Antibody Fv variants against a glutaredoxin family protein

This site on a glutaredoxin family protein posed a problem of mixed chemistry. Its largely helical surface placed basic and acidic side chains among aromatic and aliphatic ones, so a binder had to cover nonpolar patches without leaving buried charges unpaired. All structures and binding changes described here were computed predictions, and none was measured.

Target sequence: MEKKHVDGEDRGDILIYALSTCGWCRKTKNHLKELGIAFDYIDVDLLQGEESEEVMRTVRRFNEKGSFPTIVINGKHCVVGYDIDKVREILENEPK

Starting Fv: VH: QITLKESGPTLVKPTQTLTLTCTVSGFSLTDYSVHWIRQPPGKALEWLGVIYVSGNTDYNAAFMSRLTITKDNSKNQVVLTMNNMDPVDTATYYCARLNPFLGAFDYWGQGTLVTVSS VL: DIQMTQSPSSLSASVGDRVTITCKASQDVDYLLAWYQQKPGKAPKLLIYDASNRATGVPDRFSGSGYGTDFTFTISSLQPEDIATYFCQQDLFLPRTFGQGTKLEIK

Here is the predicted structure of the unmutated complex.
């Protein structure tokens, strides 16, 4: 399973579960990049076979609906959908 | 009051290096990325590249071999350097601020026409 | 690169007319599309973002709609000051790309 990394200021462990063709997923990635915030992402639709199924089980553990983007912060907080203000709020209130 | 202003030479000879400076006011380069966009006479706008808040850059692949964007946050300046200019590079050059909530360029400089000619 | 194709390339209309311009993306850009107005000799001005949201201070007569690859920009009642070229722009992928423009004239 290959995570992609976007360089920036390390404000916490941000992992975005995304679809490569999803507009909201792309807007989330673009917005964080514009703010200079470092993050990792996985484009789940580019995974194959059992790896894809395993990742989807992980996504649903954080987000029951399994919708995208699903943003996991510091391995425990979840933001569903395009909501940069919520991401920043979590990062400010939950030191790593 | 948010402003951007491009400055630099208006006439450049083929093969020379173009350097343009975008001076911003009313916002901080630590809060917003700045993009360079050009418009050849009578043609569509072409996105050239961006310098992000972090100082990282992305360039349009068509120009990336000869394009450099830098900034100085304390001077409120973003600098475009474009090597090996050619007459087809004649255009009005704009700097613009991207508002990441809008995903769009909400403020533009007035633009500067750069003519590349022998 | 995502190609943005506008239709028509130019049009002539009377004050008070409803004007419609379309923009087609070569790939799905969701609703991440902006519309700009550019008057002669001036920089573009943002009118619409995210396909349908008006930017601050933009009059109600300007509107946008669409999703995916097909987008529409409308001026509900054309005013004399609306003489300009109008551009769409996708903001989903790099490089950001613009439509070739639609030149609007008053007859």
């Amino acid at each position: 399973m290959e995570k992609k990394h976007v360089d920036g200021e390390d404000r916490g462990d941000i992992l975005i579960y995304a679809l490569s063709t999803c507009g909201w997923c792309r807007k989330t990635k673009n917005h964080l990049k514009e703010l200079g915030i470092a993050f990792d992402y996985i484009d789940v639709d580019l995974l194959q076979g059992e790896e894809s199924e395993e990742v989807m089980r992980t996504v649903r553990r954080f987000n029951e609906k399994g919708s995208f983007p699903t943003i996991v912060i510091n391995g425990k907080h979840c933001v569903v959908g395009y909501d940069i203000d919520k991401v920043r709020e979590i990062l400010e209130n939950e030191p790593k | 009051q948010i402003t951007l202003k491009e400055s630099g030479p208006t006439l450049v000879k083929p093969t020379q290096t173009l350097t343009l400076t975008c001076t911003v006011s009313g916002f901080s380069l630590t809060d917003y990325s700045v993009h360079w966009i050009r418009q050849p006479p009578g043609k569509a706008l072409e996105w050239l590249g961006v310098i992000y808040v972090s100082g990282n850059t992305d360039y349009n692949a068509a120009f990336m071999s000869r394009l450099t964007i830098t900034k100085d946050n304390s001077k409120n300046q973003v600098v475009l350097t474009m090597n090996n200019m050619d007459p087809v590079d004649t255009a009005t050059y704009y700097c613009a601020r991207l508002n990441p909530f809008l995903g769009a360029f909400d403020y533009w400089g007035q633009g500067t026409l750069v003519t590349v000619s022998s | 690169d995502i190609q943005m194709t506008q239709s028509p390339s130019s049009l002539s209309a009377s004050v008070g007319d409803r004007v419609t311009i379309t923009c087609k993306a070569s790939q799905d850009v969701d609703y991440l599309l902006a519309w700009y107005q550019q008057k002669p000799g001036k920089a573009p001005k943002l009118l619409i973002y995210d396909a349908s949201n008006r930017a601050t201070g933009v009059p109600d007569r300007f509107s946008g709609s669409g999703y995916g690859t097909d987008f529409t920009f409308t001026i509900s009642s054309l005013q004399p000051e609306d003489i300009a070229t109008y551009f769409c722009q996708q903001d989903l992928f790099l490089p950001r790309t613009f439509g070739q423009g639609t030149k609007l004239e008053i007859k």

Residues are numbered sequentially along each chain, not by an antibody scheme. Binder residues are marked VH or VL, and unmarked ones belong to the target. Each candidate carried one swap and was compared with the reference, meaning the best design up to that point.

Candidate 1. When VH Ser54Glu was introduced, the predicted complex with the target was weaker. The serine, in CDR-H2, had only grazed target Gly36. The variant could not be placed reliably, so the glutamate's contacts were unknown. An added negative charge near target Glu9 was one plausible cause.

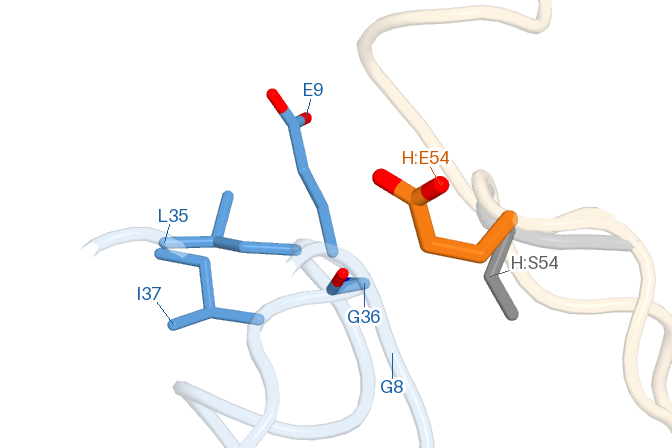
Close-up of VH Ser54Glu laid onto the reference pose, with the old side chain gray, the new one orange, and target Gly8, Glu9, Leu35, Gly36 and Ile37 blue. The close-ups each come from a single predicted structure, whose polar contacts are dashed; the text counts only contacts that most of the models share.

Candidate 2. The VH Asn56Arg variant was expected to show weaker binding than the reference. This CDR-H2 asparagine had lightly touched target Asp7. Arginine can pair with aspartate, but the modelled arrangement was too uncertain to show any such pair. Its bulk, or its charge near target Lys33, may have been unwelcome.

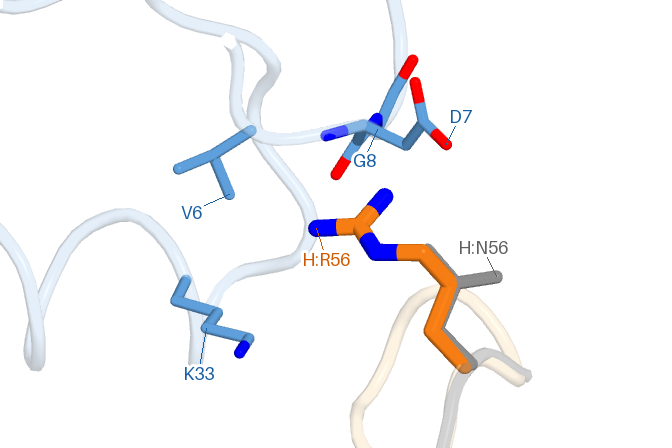
VH Asn56Arg laid onto the reference pose, with target Val6, Asp7, Gly8 and Lys33.

Candidate 3. Once VL Asp50Gly was introduced, the Fv became a weaker binder in the prediction. The CDR-L2 aspartate had formed a salt bridge with target Lys27, and no dependable binding geometry emerged without it. Glycine has no side chain to offer a lysine, so the missing charge pair was the likely cause.

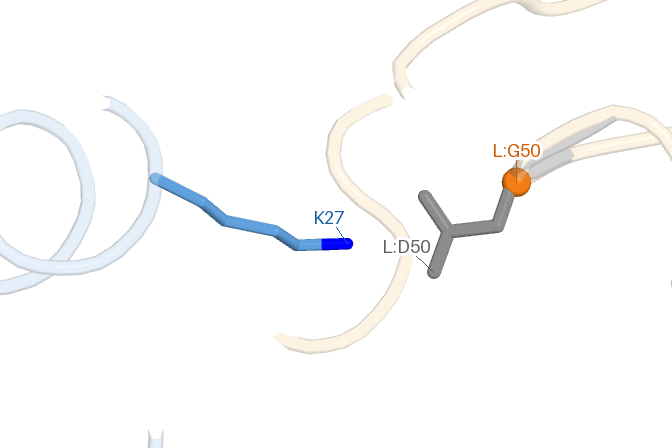
VL Asp50Gly laid onto the reference pose, with target Lys27.

Candidate 4. With VH Phe101Leu in place, computed binding was weaker than for the reference. The CDR-H3 phenylalanine had rested against target His31 and Asp85 and made a backbone hydrogen bond to Lys27. Where the leucine would sit remained uncertain. Being smaller and branched, it probably could not replace a flat ring against the histidine.

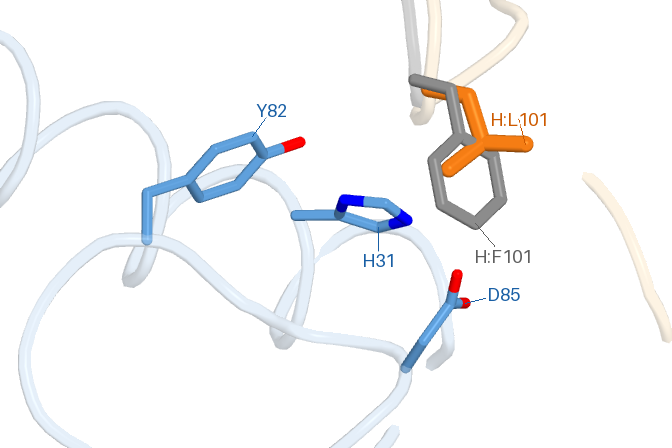
VH Phe101Leu with target His31, Tyr82 and Asp85.

Candidate 5. The VL Tyr31Phe variant was predicted to bind the target far better. The CDR-L1 tyrosine had leaned on target Trp24, whereas phenylalanine covered both Trp24 and Gly23. Losing the hydroxyl, which is costly to bury without a partner, may have let the ring settle against the flat surface that a glycine leaves exposed. This candidate became the reference.

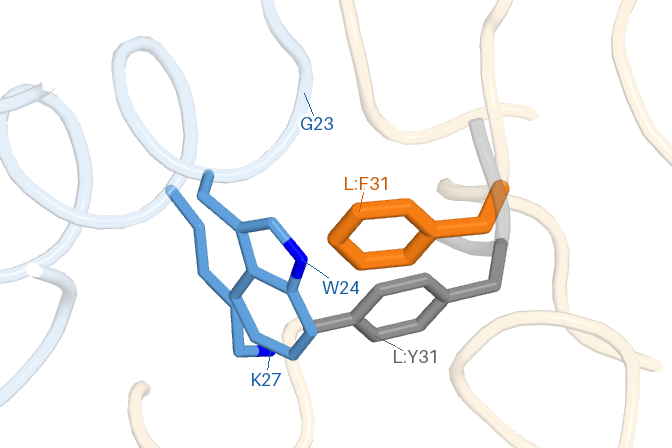
VL Tyr31Phe with target Gly23, Trp24 and Lys27.

Candidate 6. For VH Asp31Glu, predicted binding moved in neither direction. The CDR-H1 aspartate had no consistent contact with the target, and the longer glutamate just reached target Leu35. Keeping the same charge at the rim of the interface apparently changed little, and the swap was not retained.

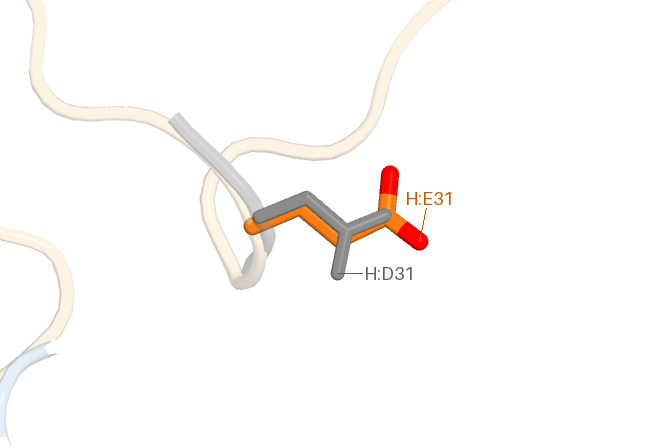
VH Asp31Glu, with no target residue close enough to be drawn.

Candidate 7. When VH Gly103Thr was introduced, the modelled complex was about as tight as before. The CDR-H3 glycine had brushed target Lys27, and threonine formed a hydrogen bond to it. Elsewhere, VH Val53 gained contact with Glu34, and VL Leu92 gained a backbone hydrogen bond to Arg26. These additions did not explain the flat result, though a new hydrogen bond often merely replaces one to water. The reference kept its glycine.

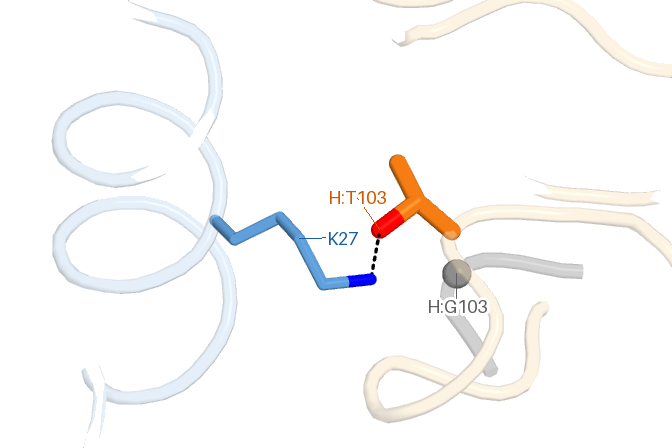
VH Gly103Thr with target Lys27.

Candidate 8. The VL Phe31Leu variant was expected to bind far more weakly than the reference. Leucine still met target Trp24 but lacked the phenylalanine's contact with Gly23, as tyrosine had. Taken together, the three side chains suggested that this position needed a broad, flat ring without a polar tip. Phenylalanine stayed.

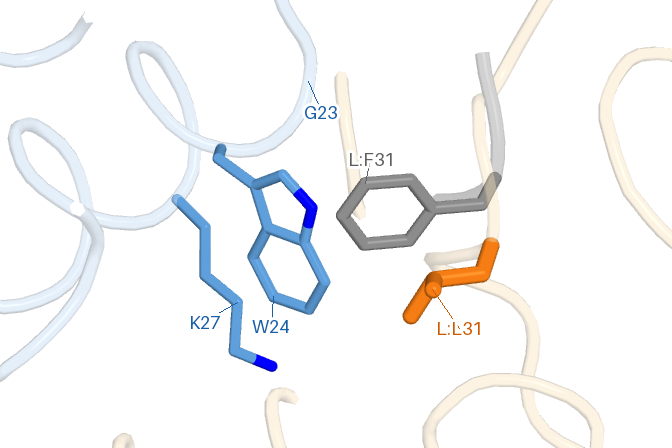
VL Phe31Leu with target Gly23, Trp24 and Lys27.

Candidate 9. Once VH Ser54Leu was introduced, the Fv was predicted to be neither a tighter nor a weaker binder. Where serine had skimmed target Gly36, leucine lay against both Gly36 and Glu9. The extra contact brought no clear benefit, and serine was kept. Since a larger neutral side chain was tolerated, glutamate's earlier cost seemed more a matter of charge than of size.

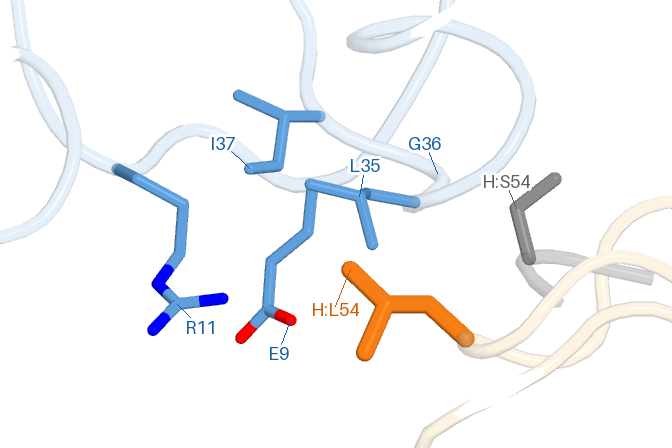
VH Ser54Leu with target Glu9, Arg11, Leu35, Gly36 and Ile37.

Candidate 10. With VL Asp91Asn in place, computed binding was stronger than for the reference. Both residues made a backbone hydrogen bond from CDR-L3 to target Asn30, so the contacts did not account for the gain. Asparagine has nearly the shape of aspartate without its charge, and may have been cheaper to shield from water where no salt bridge to the target formed. The swap joined VL Tyr31Phe in the reference.

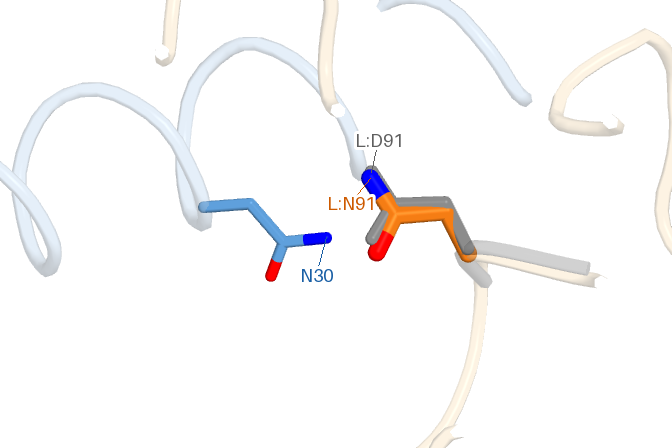
VL Asp91Asn with target Asn30.

Candidate 11. The VH Asn56Ser variant was predicted to bind about as well as the reference. The asparagine's faint contacts with target Asp7 and Gly8 disappeared with the shorter serine, while VL Phe31 picked up a contact with Lys27. The asparagine thus seemed dispensable, which suggested that arginine had suffered for what it added. The reference was unchanged.

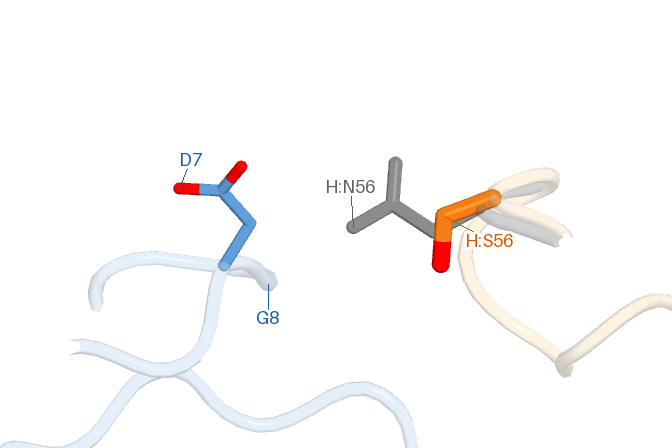
VH Asn56Ser with target Asp7 and Gly8.

Candidate 12. For VL Phe93Glu, the direction of predicted binding was upward. The CDR-L3 phenylalanine had made only glancing contact with target Arg26. Glutamate formed a salt bridge with that arginine, and neighbouring VL Leu92 gained a backbone hydrogen bond to it. Trading an underused ring for a complementary charge was the likely benefit, since the same backbone bond had appeared in candidate 7 without improvement. The swap was carried into the reference.

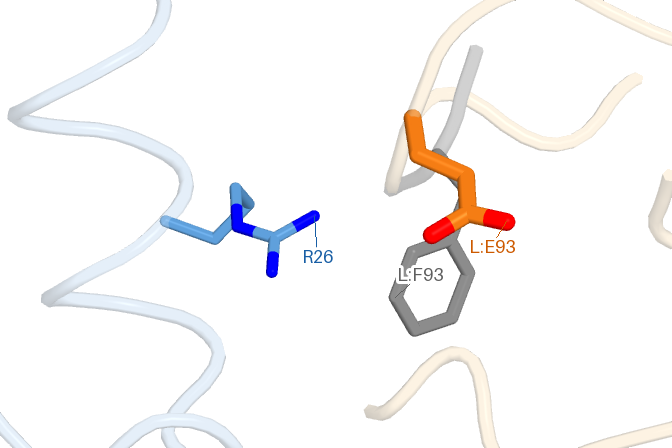
VL Phe93Glu with target Arg26.

Candidate 13. When VH Val53Phe was introduced, the modelled complex was far weaker. The CDR-H2 valine had sat against target Leu35. Phenylalanine kept that contact and reached Gly36, but adjacent VH Ser54 lost its own contact with Gly36. The ring was probably too large for the space and disturbed the seating of the loop, so valine stayed.

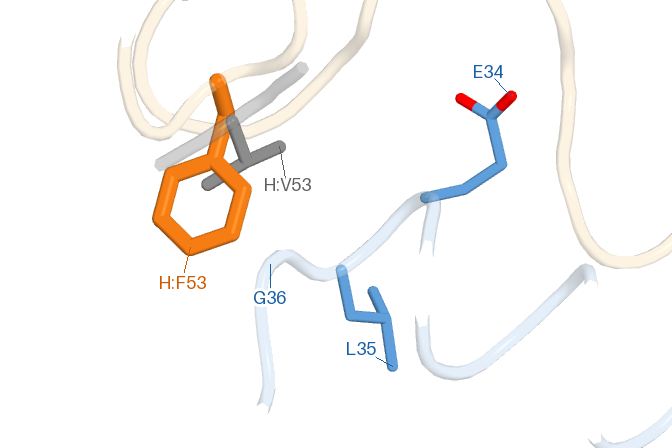
VH Val53Phe with target Glu34, Leu35 and Gly36.

Candidate 14. The VL Asn91His variant was expected to show binding on par with the reference. Histidine preserved the backbone hydrogen bond to target Asn30. As it is also mostly uncharged at neutral pH, the result fitted the idea that shedding the negative charge mattered more here than exact shape. Asparagine was retained.

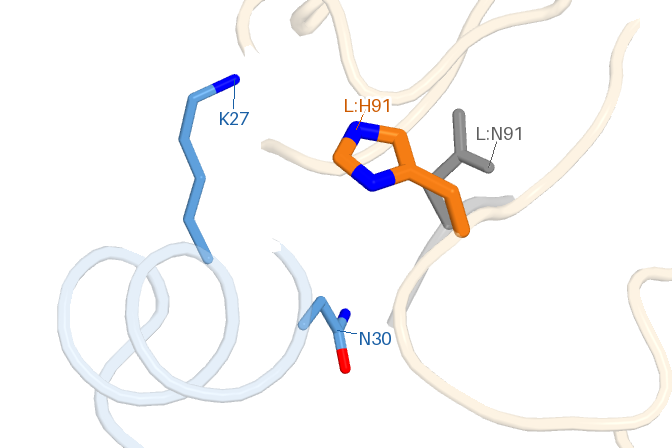
VL Asn91His with target Lys27 and Asn30.

Candidate 15. Once VH Pro100Leu was introduced, the Fv became a far weaker binder in the prediction. The CDR-H3 proline had nestled against target His31 and Glu34, with a backbone hydrogen bond to His31. Leucine touched both residues and Leu35 as well, but lost the bond. VH Val53 also parted from Leu35, VH Ser54 from Gly36, and VL Leu32 from Lys27. Losses this widespread suggested that the Fv had shifted on the helix, and the swap was dropped.

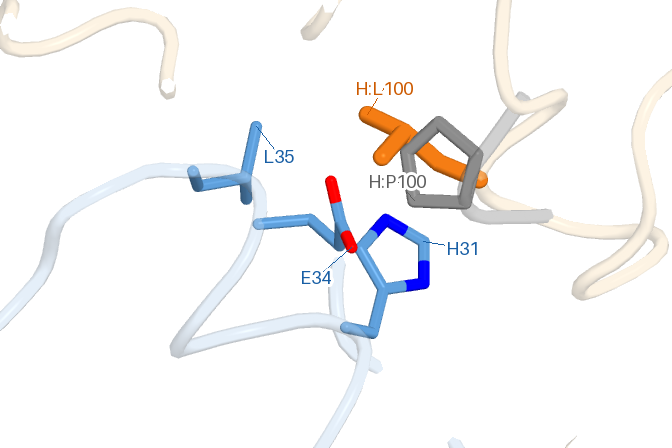
VH Pro100Leu with target His31, Glu34 and Leu35.

Candidate 16. With VH Pro100Ile in place, computed binding was far weaker than for the reference. Isoleucine stayed against target His31 and Glu34, but the backbone hydrogen bond vanished again, as did the contacts of VH Val53 with Leu35 and VH Ser54 with Gly36. Two differently branched side chains had now fared alike, implying that proline's compact ring held the loop in a shape that suited the site. Proline was kept.

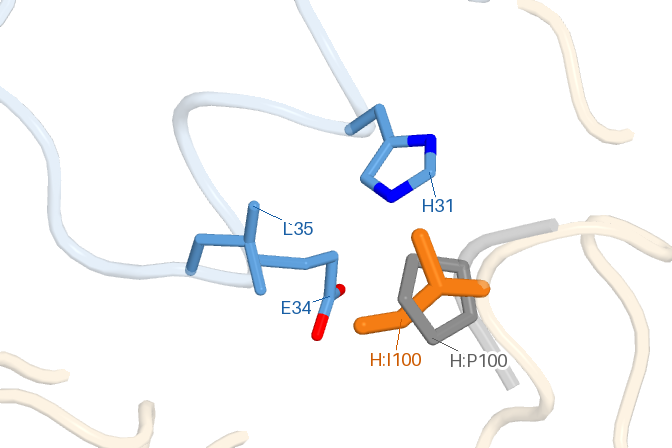
VH Pro100Ile with target His31, Glu34 and Leu35.

The best design overall was candidate 12, which carried VL Tyr31Phe + Asp91Asn + Phe93Glu and an unchanged VH. It was predicted to bind far better than the starting Fv, and its interface was modelled with confidence.

Final Fv: VH: QITLKESGPTLVKPTQTLTLTCTVSGFSLTDYSVHWIRQPPGKALEWLGVIYVSGNTDYNAAFMSRLTITKDNSKNQVVLTMNNMDPVDTATYYCARLNPFLGAFDYWGQGTLVTVSS VL: DIQMTQSPSSLSASVGDRVTITCKASQDVDFLLAWYQQKPGKAPKLLIYDASNRATGVPDRFSGSGYGTDFTFTISSLQPEDIATYFCQQNLELPRTFGQGTKLEIK

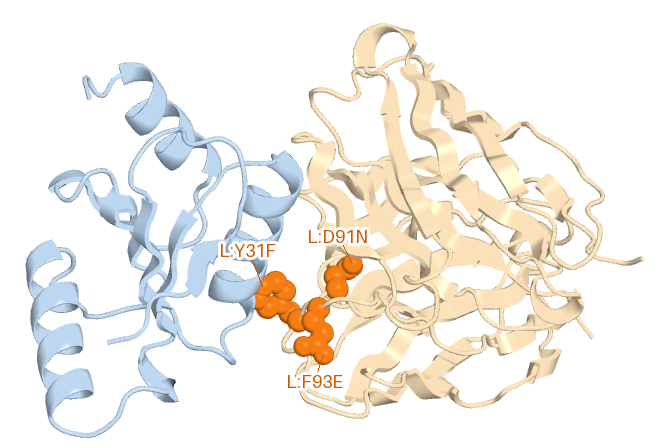
The whole final complex, with the target pale blue, the binder pale orange, and the side chains that differ from the start as orange spheres.

The predictions favoured a binder that met this target's exposed charges with opposite ones. Acidic side chains were preferred at VL 50, facing Lys27, and at VL 93, facing Arg26. VH Asp58 likewise paired with Lys33, and VH Ser33 hydrogen-bonded to Glu34, although neither was varied. Against the target's rings, the preference was for phenylalanine at VL 31, over Trp24 and Gly23, and for proline at VH 100 and phenylalanine at VH 101, both on His31. A compact valine suited VH 53 beside Leu35, and asparagine or histidine suited VL 91.

The same predictions argued against leucine in place of either of those phenylalanines, a hydroxyl on the VL 31 ring, branched replacements for VH Pro100, and a large ring at VH 53. They also disfavoured negative charge at VL 91 or VH 54 and arginine at VH 56. Extra contacts at VH 31, VH 54 and VH 103 were tolerated but brought no predicted gain, so matching shape and charge appeared to count for more than touching more of the target.